The target is a DUF3768 domain-containing protein from an uncultured Tateyamaria species.

Target sequence, possibly a single domain of the protein: MRATARTDTRQPEYINCPVERQLIADQNDLFRRAWPLAPMLGRFKMASDIAARSGEFQLACLEAVRHYDNFTLDTDLQGTHRTGAFKVEGETVCFEISLLDETYKNRSAAPADLGKTRRVLTIYSPQDL

Starting nanobody, numbered sequentially like the target: EVQLQESGGGLVQAGGSLRLSCAASGRTSGISIVGWFRQAPGKEREFVAEISFISGITYYADSVKGRFTISRDNAKNTVYLQMNSLKPEDTAVYYCAALSVPGGLTAYWGQGTQVTVSS

Computed backbone of the complex, before any changes:
Amino acid sequence: MRATARTDTRQPEYINCPVERQLIADQNDLFRRAWPLAPMLGRFKMASDIAARSGEFQLACLEAVRHYDNFTLDTDLQGTHRTGAFKVEGETVCFEISLLDETYKNRSAAPADLGKTRRVLTIYSPQDL
Amino acid sequence: EVQLQESGGGLVQAGGSLRLSCAASGRTSGISIVGWFRQAPGKEREFVAEISFISGITYYADSVKGRFTISRDNAKNTVYLQMNSLKPEDTAVYYCAALSVPGGLTAYWGQGTQVTVSS
């Protein structure tokens, strides 16, 4: 019985609490969908291979990220909507959202607290690994 | 295809330390994230720690912050979990998981290694 934990009476721990996990996932979705109109939420970044591609390719990547909703527990290990992969012009492109503090220098100490968390979404390709 | 093999588990007294290793083999060049998860008897699997190969950023469950450290050795395709100040509550089977990009993100899991912390 592996129900997605819509309700869980355990005390909240960051990513391990189902309620907190869903809250983080919703905030990651909000961030992806709101960019670039909500710069206080975070930043988008392109890794070296993506940054070297044409503007058309890059715009297609941004649109794919904004509309991405193909999260599975097998491809998004924590279930927080932090990672995904899609195709642009037949090529695999990935994204990853990092959860940082207000300085962008350290990990967020409270990932589910939108006010204390800043996001960096990195778009990358297999060549960047 | 990626294969993951955990090692380093065992029995240790409370306050002690263990280092778990997750050795990756197969098509390892596309690994983007490696994480550690654990499952105690009668409980759901829970996240422990994760390291991103793109950003280098590490993440920890609140219950292990300050006691556990995840790190990477790129030359050996190995990720470590250094577990210090162990508590009986840390007793579980520890699993390594990796996300790899052979054509889309795909998760691969190891078979687990038992960690038992006695009081």

Every structure and binding outcome described here comes from computation, with no experimental measurement behind it.

## Candidate 1: S29R, I54V, L99G

Changing the nanobody by S29R, I54V and L99G gives a large predicted loss, with no reliable binding pose. Originally, S29 in CDR1 grazes target L129, I54 in CDR2 rests against target Y124, D128 and L129, and L99 in CDR3 lies on target T75, L77 and T83. Shrinking both hydrophobic side chains plausibly removes needed packing, although the arginine may also contribute. The starting design remains the incumbent, the best design so far.

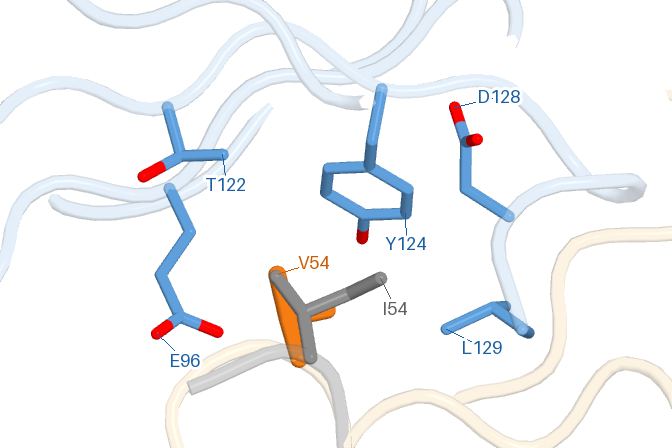
I54V near target Y124, D128 and L129, with the old side chain gray, the new one orange and target residues blue. Each close-up shows one of several predicted models, with close polar atoms joined by dashes; only those that persist from model to model count as bonds in the text.

## Candidate 2: S32I, I54L

With S32I and I54L, predicted affinity decreases sharply and no credible complex forms. The incumbent's S32, in CDR1, hydrogen-bonds to target Y124 and packs against it and L129. Isoleucine adds bulk and cannot make that bond, but its effect is not separable from the leucine's.

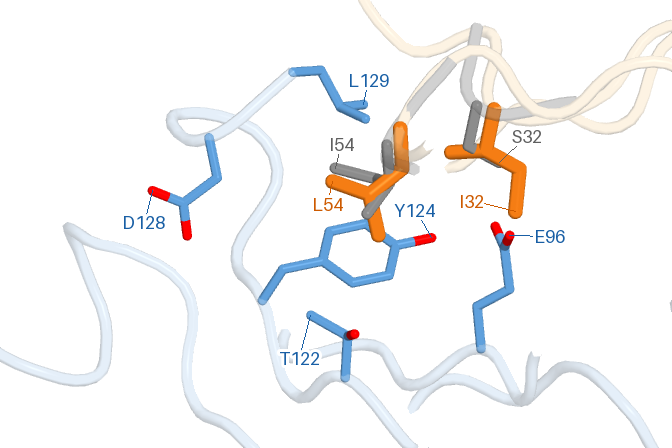
S32I and I54L beside target Y124, D128 and L129.

## Candidate 3: G56D, G103K

G56D and G103K bring a large predicted gain, and both are carried forward. Position 56 in CDR2 has no stable target contact before or after, while position 103 in CDR3 goes from brushing target K87 and T92 to brushing only T92. Elsewhere, binder D62, V101 and L105 pick up target E13, L129 and C94, respectively, and binder A97 leaves L77. Direct contacts do not explain the gain; replacing flexible glycines may steady the loops.

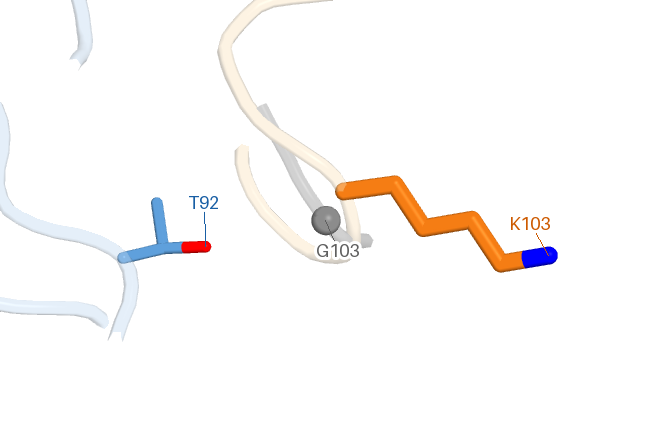
G103K next to target T92.

## Candidate 4: S52Y, I57V

Predicted affinity falls steeply with the CDR2 changes S52Y and I57V. Valine still packs against target R107, but tyrosine merely leans on target E96, where serine made a hydrogen bond. The nanobody shifts, losing the bonds from its S32 to target Y124 and from its F47 backbone to N16. The ring may be too large for this polar site.

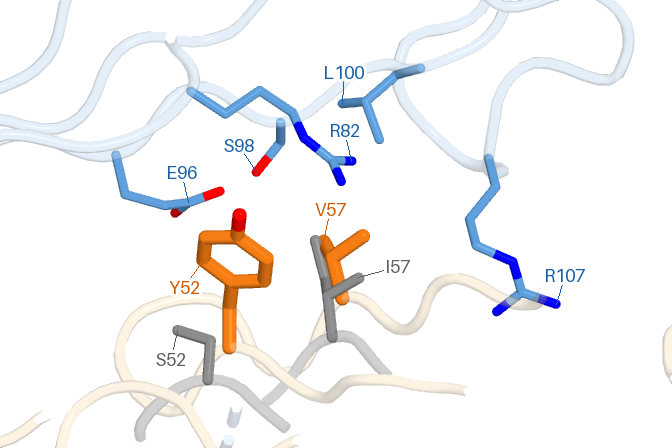
S52Y and I57V among target R82, E96 and R107.

## Candidate 5: S32L, S55Q

Combining S32L with S55Q produces a large predicted loss and leaves the pose unresolved. The replaced serines hydrogen-bond to target Y124 and E96, respectively. Leucine has no hydroxyl, and glutamine holds its polar group farther out, so either could disturb the fit against the target's strands.

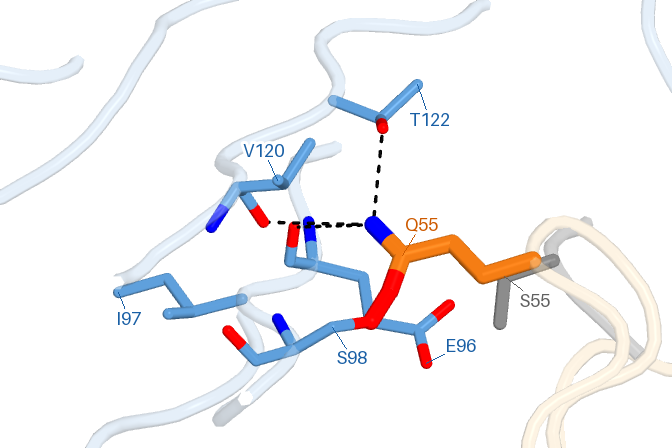
S55Q near target E96, S98 and T122.

## Candidate 6: S32G, I54V, T106Q

For S32G, I54V and T106Q, the predicted loss is large, and the binder cannot be placed with confidence. T106 in CDR3 only skims target D74, whereas the other changes trim side chains that meet target Y124 and L129. Thinner packing there is a plausible cause.

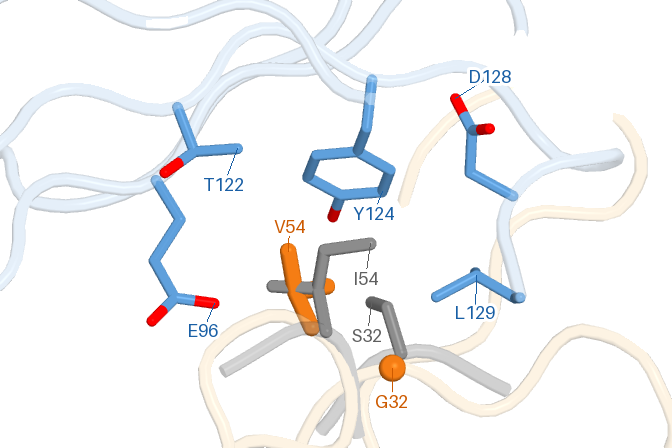
S32G and I54V facing target E96, Y124 and L129.

## Candidate 7: S32A, I54L, I57L

S32A, I54L and I57L together decrease predicted affinity substantially. Alanine keeps target L129 but gives up Y124, L54 trades target D128 for T122, and L57 moves from target R107 to L100. Hydrogen bonds from binder S55 to E96 and from the binder T58 backbone to R107 disappear, and binder K65 approaches the like-charged R107. The loss cannot be assigned to any single change.

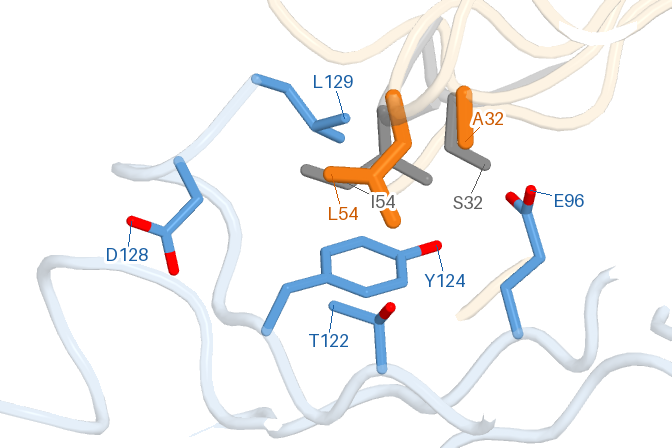
S32A and I54L alongside target T122, Y124 and L129.

## Candidate 8: S32H, I33H

A large predicted loss follows the CDR1 changes S32H and I33H. H32 preserves the serine's contacts, including the bond to target Y124. H33 packs against target T83 and E96, which isoleucine hardly reached, and hydrogen-bonds to E96. In CDR3, however, V101 loses target L129, and L105 loses T83 and C94. Accommodating the rings may cost more than the new bond returns.

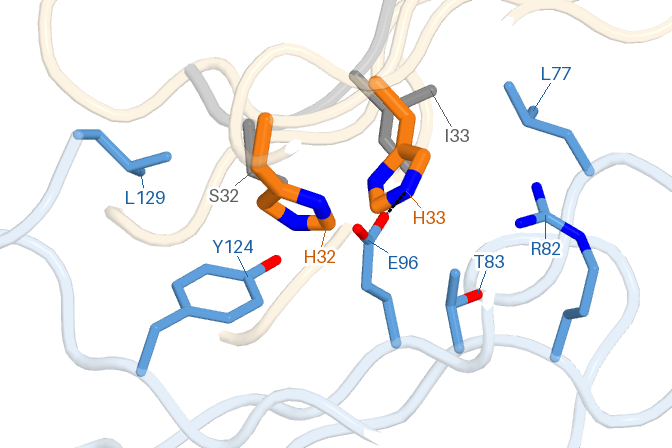
S32H and I33H with target T83, E96, Y124 and L129.

## Candidate 9: S32N, S52N, A107R

Predicted affinity drops heavily with S32N, S52N and A107R, and no dependable pose emerges. The asparagines replace serines bonded to target Y124 and E96. A107, in CDR3, sits against target D74 and pairs with it backbone to backbone. Arginine might seem to complement that aspartate, but all these changes add bulk at close contacts.

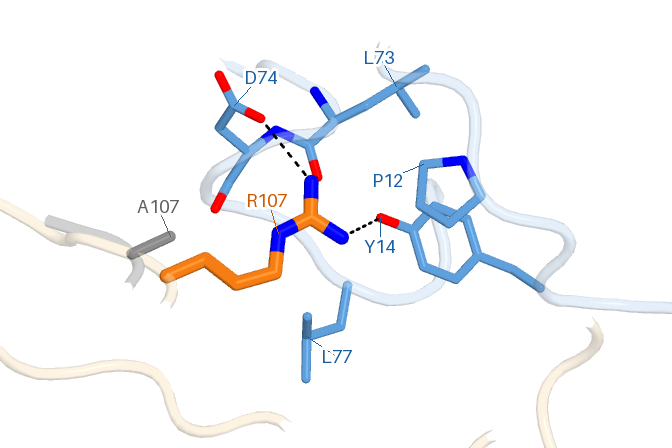
A107R by target L73, D74 and L77.

## Candidate 10: G30S, S32K, D56G

G30S, S32K and D56G incur a large predicted loss, without a trustworthy pose. G30 in CDR1 scarcely meets target L129, and D56 has no lasting contact. The candidate puts a long, charged side chain where serine fits against target Y124 and L129, and undoes part of the earlier gain's pair of changes; either could matter.

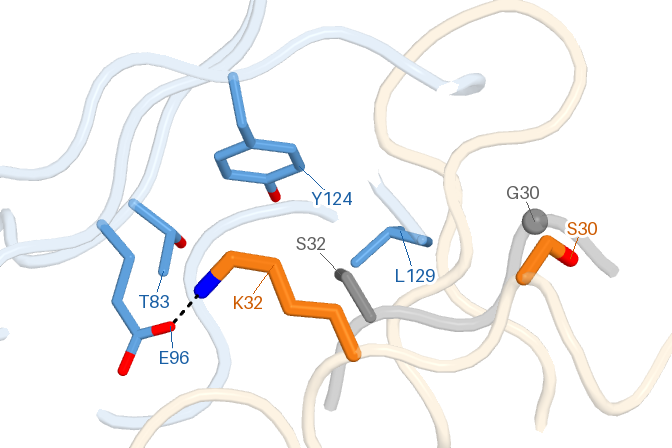
G30S and S32K near target Y124 and L129.

## Candidate 11: I31N, S52T, T58I

Predicted affinity decreases with I31N, S52T and T58I. Position 31 stays at the fringe of target L129, and T52 retains the bond to target E96. In CDR2, I58 keeps the backbone bond to target R107 but cannot reproduce threonine's side-chain bond. Binder Y60 also stops packing on R107, and S32 on Y124. A weaker hold on the arginine may account for part of the loss.

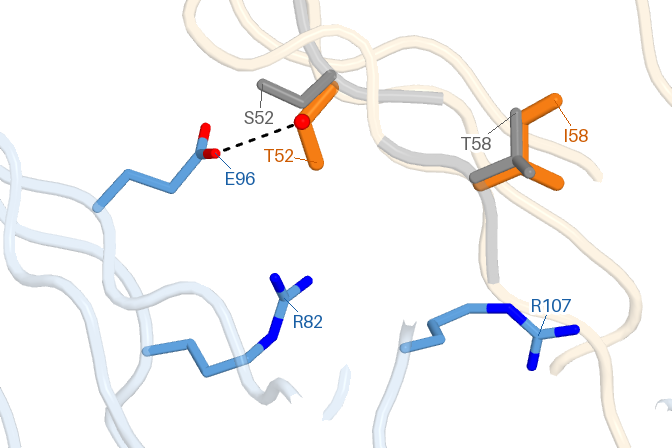
S52T and T58I with target R82, E96 and R107.

## Candidate 12: I54L, P102D

I54L and P102D increase predicted affinity, and both join the incumbent. Leucine keeps target E96, Y124 and L129 and exchanges D128 for T122, while position 102 in CDR3 remains marginal to target T92. Binder I33, E46 and A97 gain packing on target E96, N16 and L77, respectively.

Binder I57 leaves R107, and the S32 and S55 hydrogen bonds vanish, so these contacts appear dispensable. Leucine may fit the strand surface better, although P102D could share the credit. The result also points to its companion changes as the likelier trouble in candidates 2 and 7.

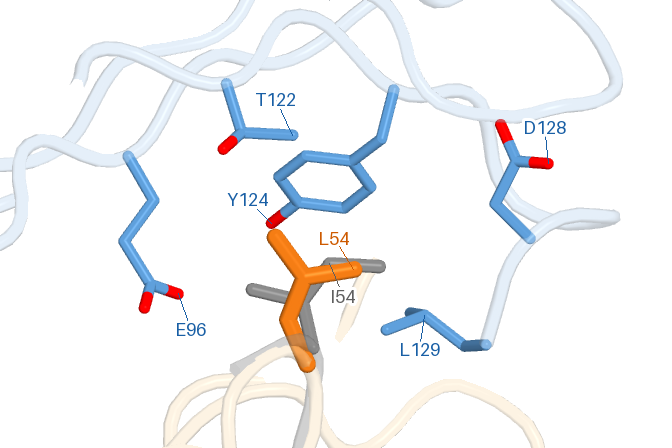
I54L against target E96, T122, Y124, D128 and L129.

## Candidate 13: S55V, G104I, T106K

S55V, G104I and T106K yield a predicted gain, and all are retained. Each makes only glancing contact: V55 with target E96, S98 and now T122, I104 with T92 but no longer A85, and K106 with D74. The binder K103 backbone gains a hydrogen bond to target K87, although V101 loses L129 and L105 loses T83 and C94. A reshaped CDR3, or lysine's attraction to D74, may help, but the contacts leave the cause open.

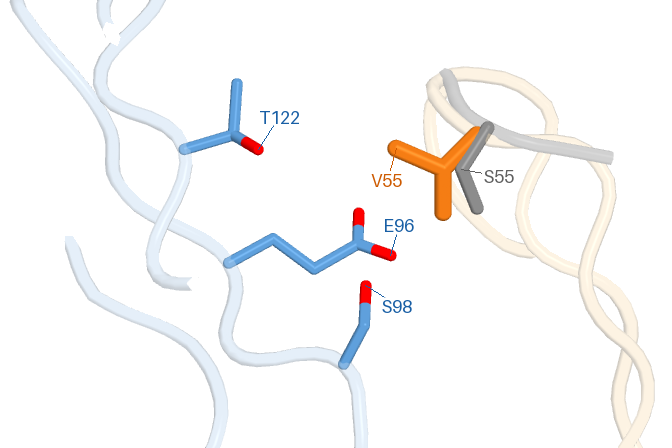
S55V close to target E96, S98 and T122.

## Candidate 14: S32N, E50A, T58I

With S32N, E50A and T58I, the predicted loss is large and no convincing pose is found. The incumbent's E50, in CDR2, forms a salt bridge with target R82 and a hydrogen bond with Q78; its T58 bonds to R107. Alanine and isoleucine offer these polar side chains no partner, a likely penalty, though S32N beside target L129 may add to it.

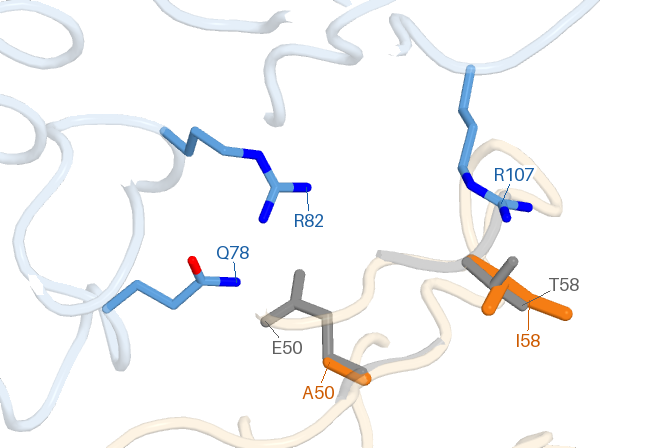
E50A and T58I, overlaid on the incumbent's pose, with target Q78, R82 and R107.

## Candidate 15: S52V, L54I

S52V and L54I lower predicted affinity greatly. Valine touches target E96 without serine's hydrogen bond, and isoleucine slips from target E96 and T122 back toward D128. Binder I33 also leaves E96, and added CDR2 contacts with target R107 do not compensate. Together with candidates 4 and 11, this suggests that E96 is best met by a small hydroxyl side chain, although the reversal at position 54 confounds the comparison.

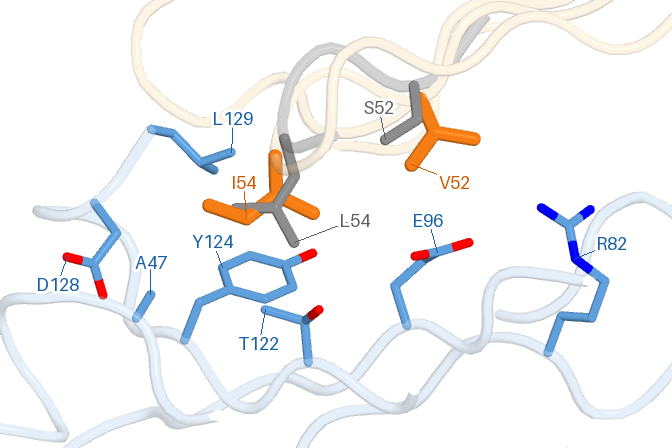
S52V and L54I amid target E96, T122, Y124 and D128.

## Candidate 16: E50D, L99Y

The changes E50D and L99Y give a predicted loss. Aspartate maintains the links to target Q78 and R82. Tyrosine keeps leucine's partners, adds target D76 and hydrogen-bonds to the backbone of L77, which now meets binder A107 and W109 rather than A97. These richer contacts do not explain the decrease; the shorter acid or the bulkier ring may fit with some strain.

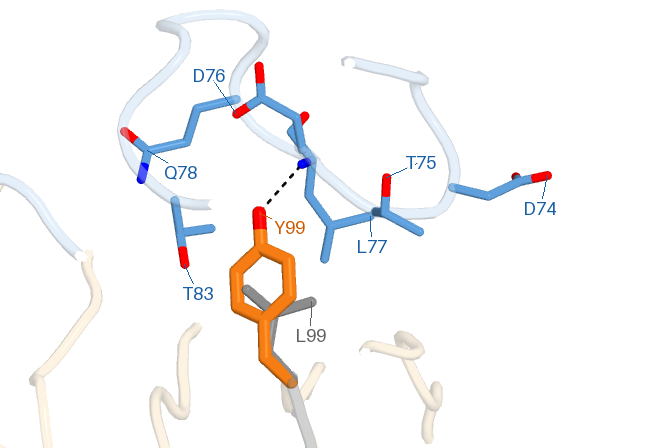
L99Y over target T75, D76, L77 and T83.

## Candidate 17: V101Y, A107W

Predicted affinity declines with V101Y and A107W in CDR3. Y101 keeps target P126 but swaps C94 for T92. W107 retains the backbone pairing with target D74, bonds to the T75 backbone and packs on T75 and L77 instead of D74. The pose moves, separating binder A97 and L99 from L77 and binder Y59 from R82. The large rings seem to displace existing packing.

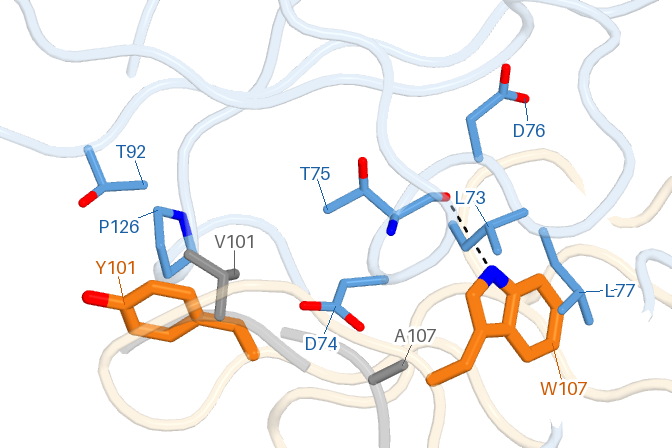
V101Y and A107W with target D74, T75, L77, T92 and P126.

## Candidate 18: I31A, A107V

I31A and A107V result in a predicted loss. Position 31 still only grazes target L129. V107 keeps the backbone pairing with target D74 and reaches L77, and binder S32 recovers its bond to Y124. However, binder L99 loses L77, Y59 loses R82, and the K103 bond to K87 breaks. As in candidate 17, a larger residue at 107 may compete with binder L99 for target L77.

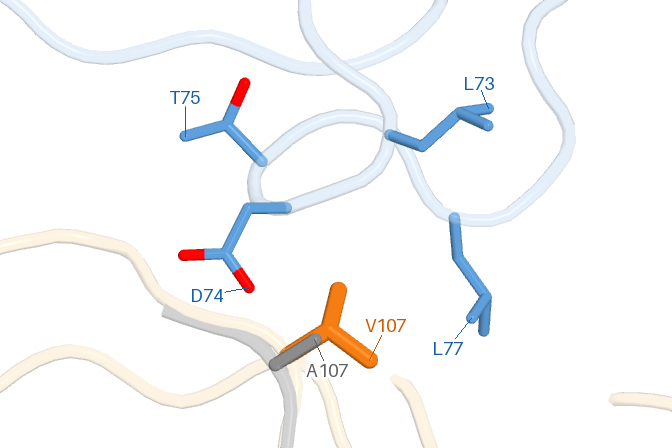
A107V beside target D74, T75 and L77.

## The final design and the target's preferences

Candidate 13 is the best design overall, with a confidently modelled interface and a large predicted gain over the start. It carries I54L, S55V, G56D, P102D, G103K, G104I and T106K.

Final sequence: EVQLQESGGGLVQAGGSLRLSCAASGRTSGISIVGWFRQAPGKEREFVAEISFLVDITYYADSVKGRFTISRDNAKNTVYLQMNSLKPEDTAVYYCAALSVDKILKAYWGQGTQVTVSS

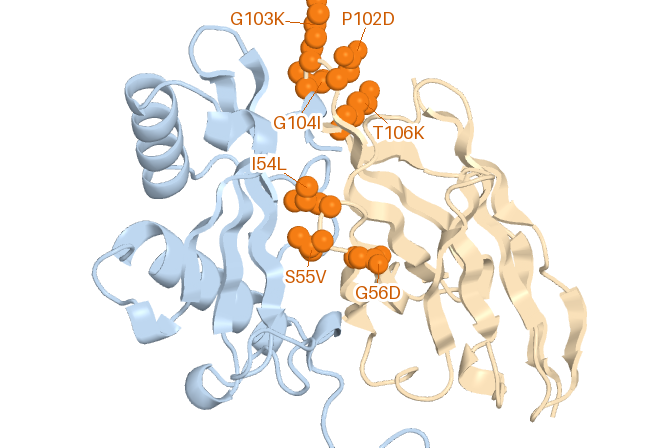
The final complex, with the target pale blue, the binder pale orange and the changed side chains as orange spheres.

Because changes always come in groups, preferences at single positions remain inferences. On the target's strands, the predictions favor serine at binder position 52 to bond with E96, and leucine at 54 to cover T122, Y124 and the terminal L129. They favor keeping serine at 32, since every candidate replacing it shows a large predicted loss, even though its hydrogen bond is dispensable. Target Q78 and R82 are best served by glutamate at binder position 50, and R107 by threonine at 58.

Along the target loop from D74 to L77, the predictions favor binder F37, A97 and L99 around the exposed leucine, L105 against T75, and a small alanine at 107 pairing with the D74 backbone. Binder F47, Y59 and Y60 supply further aromatic packing but are never varied. Predicted gains mostly involve lightly contacting loop positions, including replacement of the glycines at 56, 103 and 104. The predictions disfavor trimming the hydrophobic side chains at 54 and 99, stripping polar groups from 50, 52 or 58, and adding bulk at 32, 52, 99 or 107, even when that bulk creates new contacts.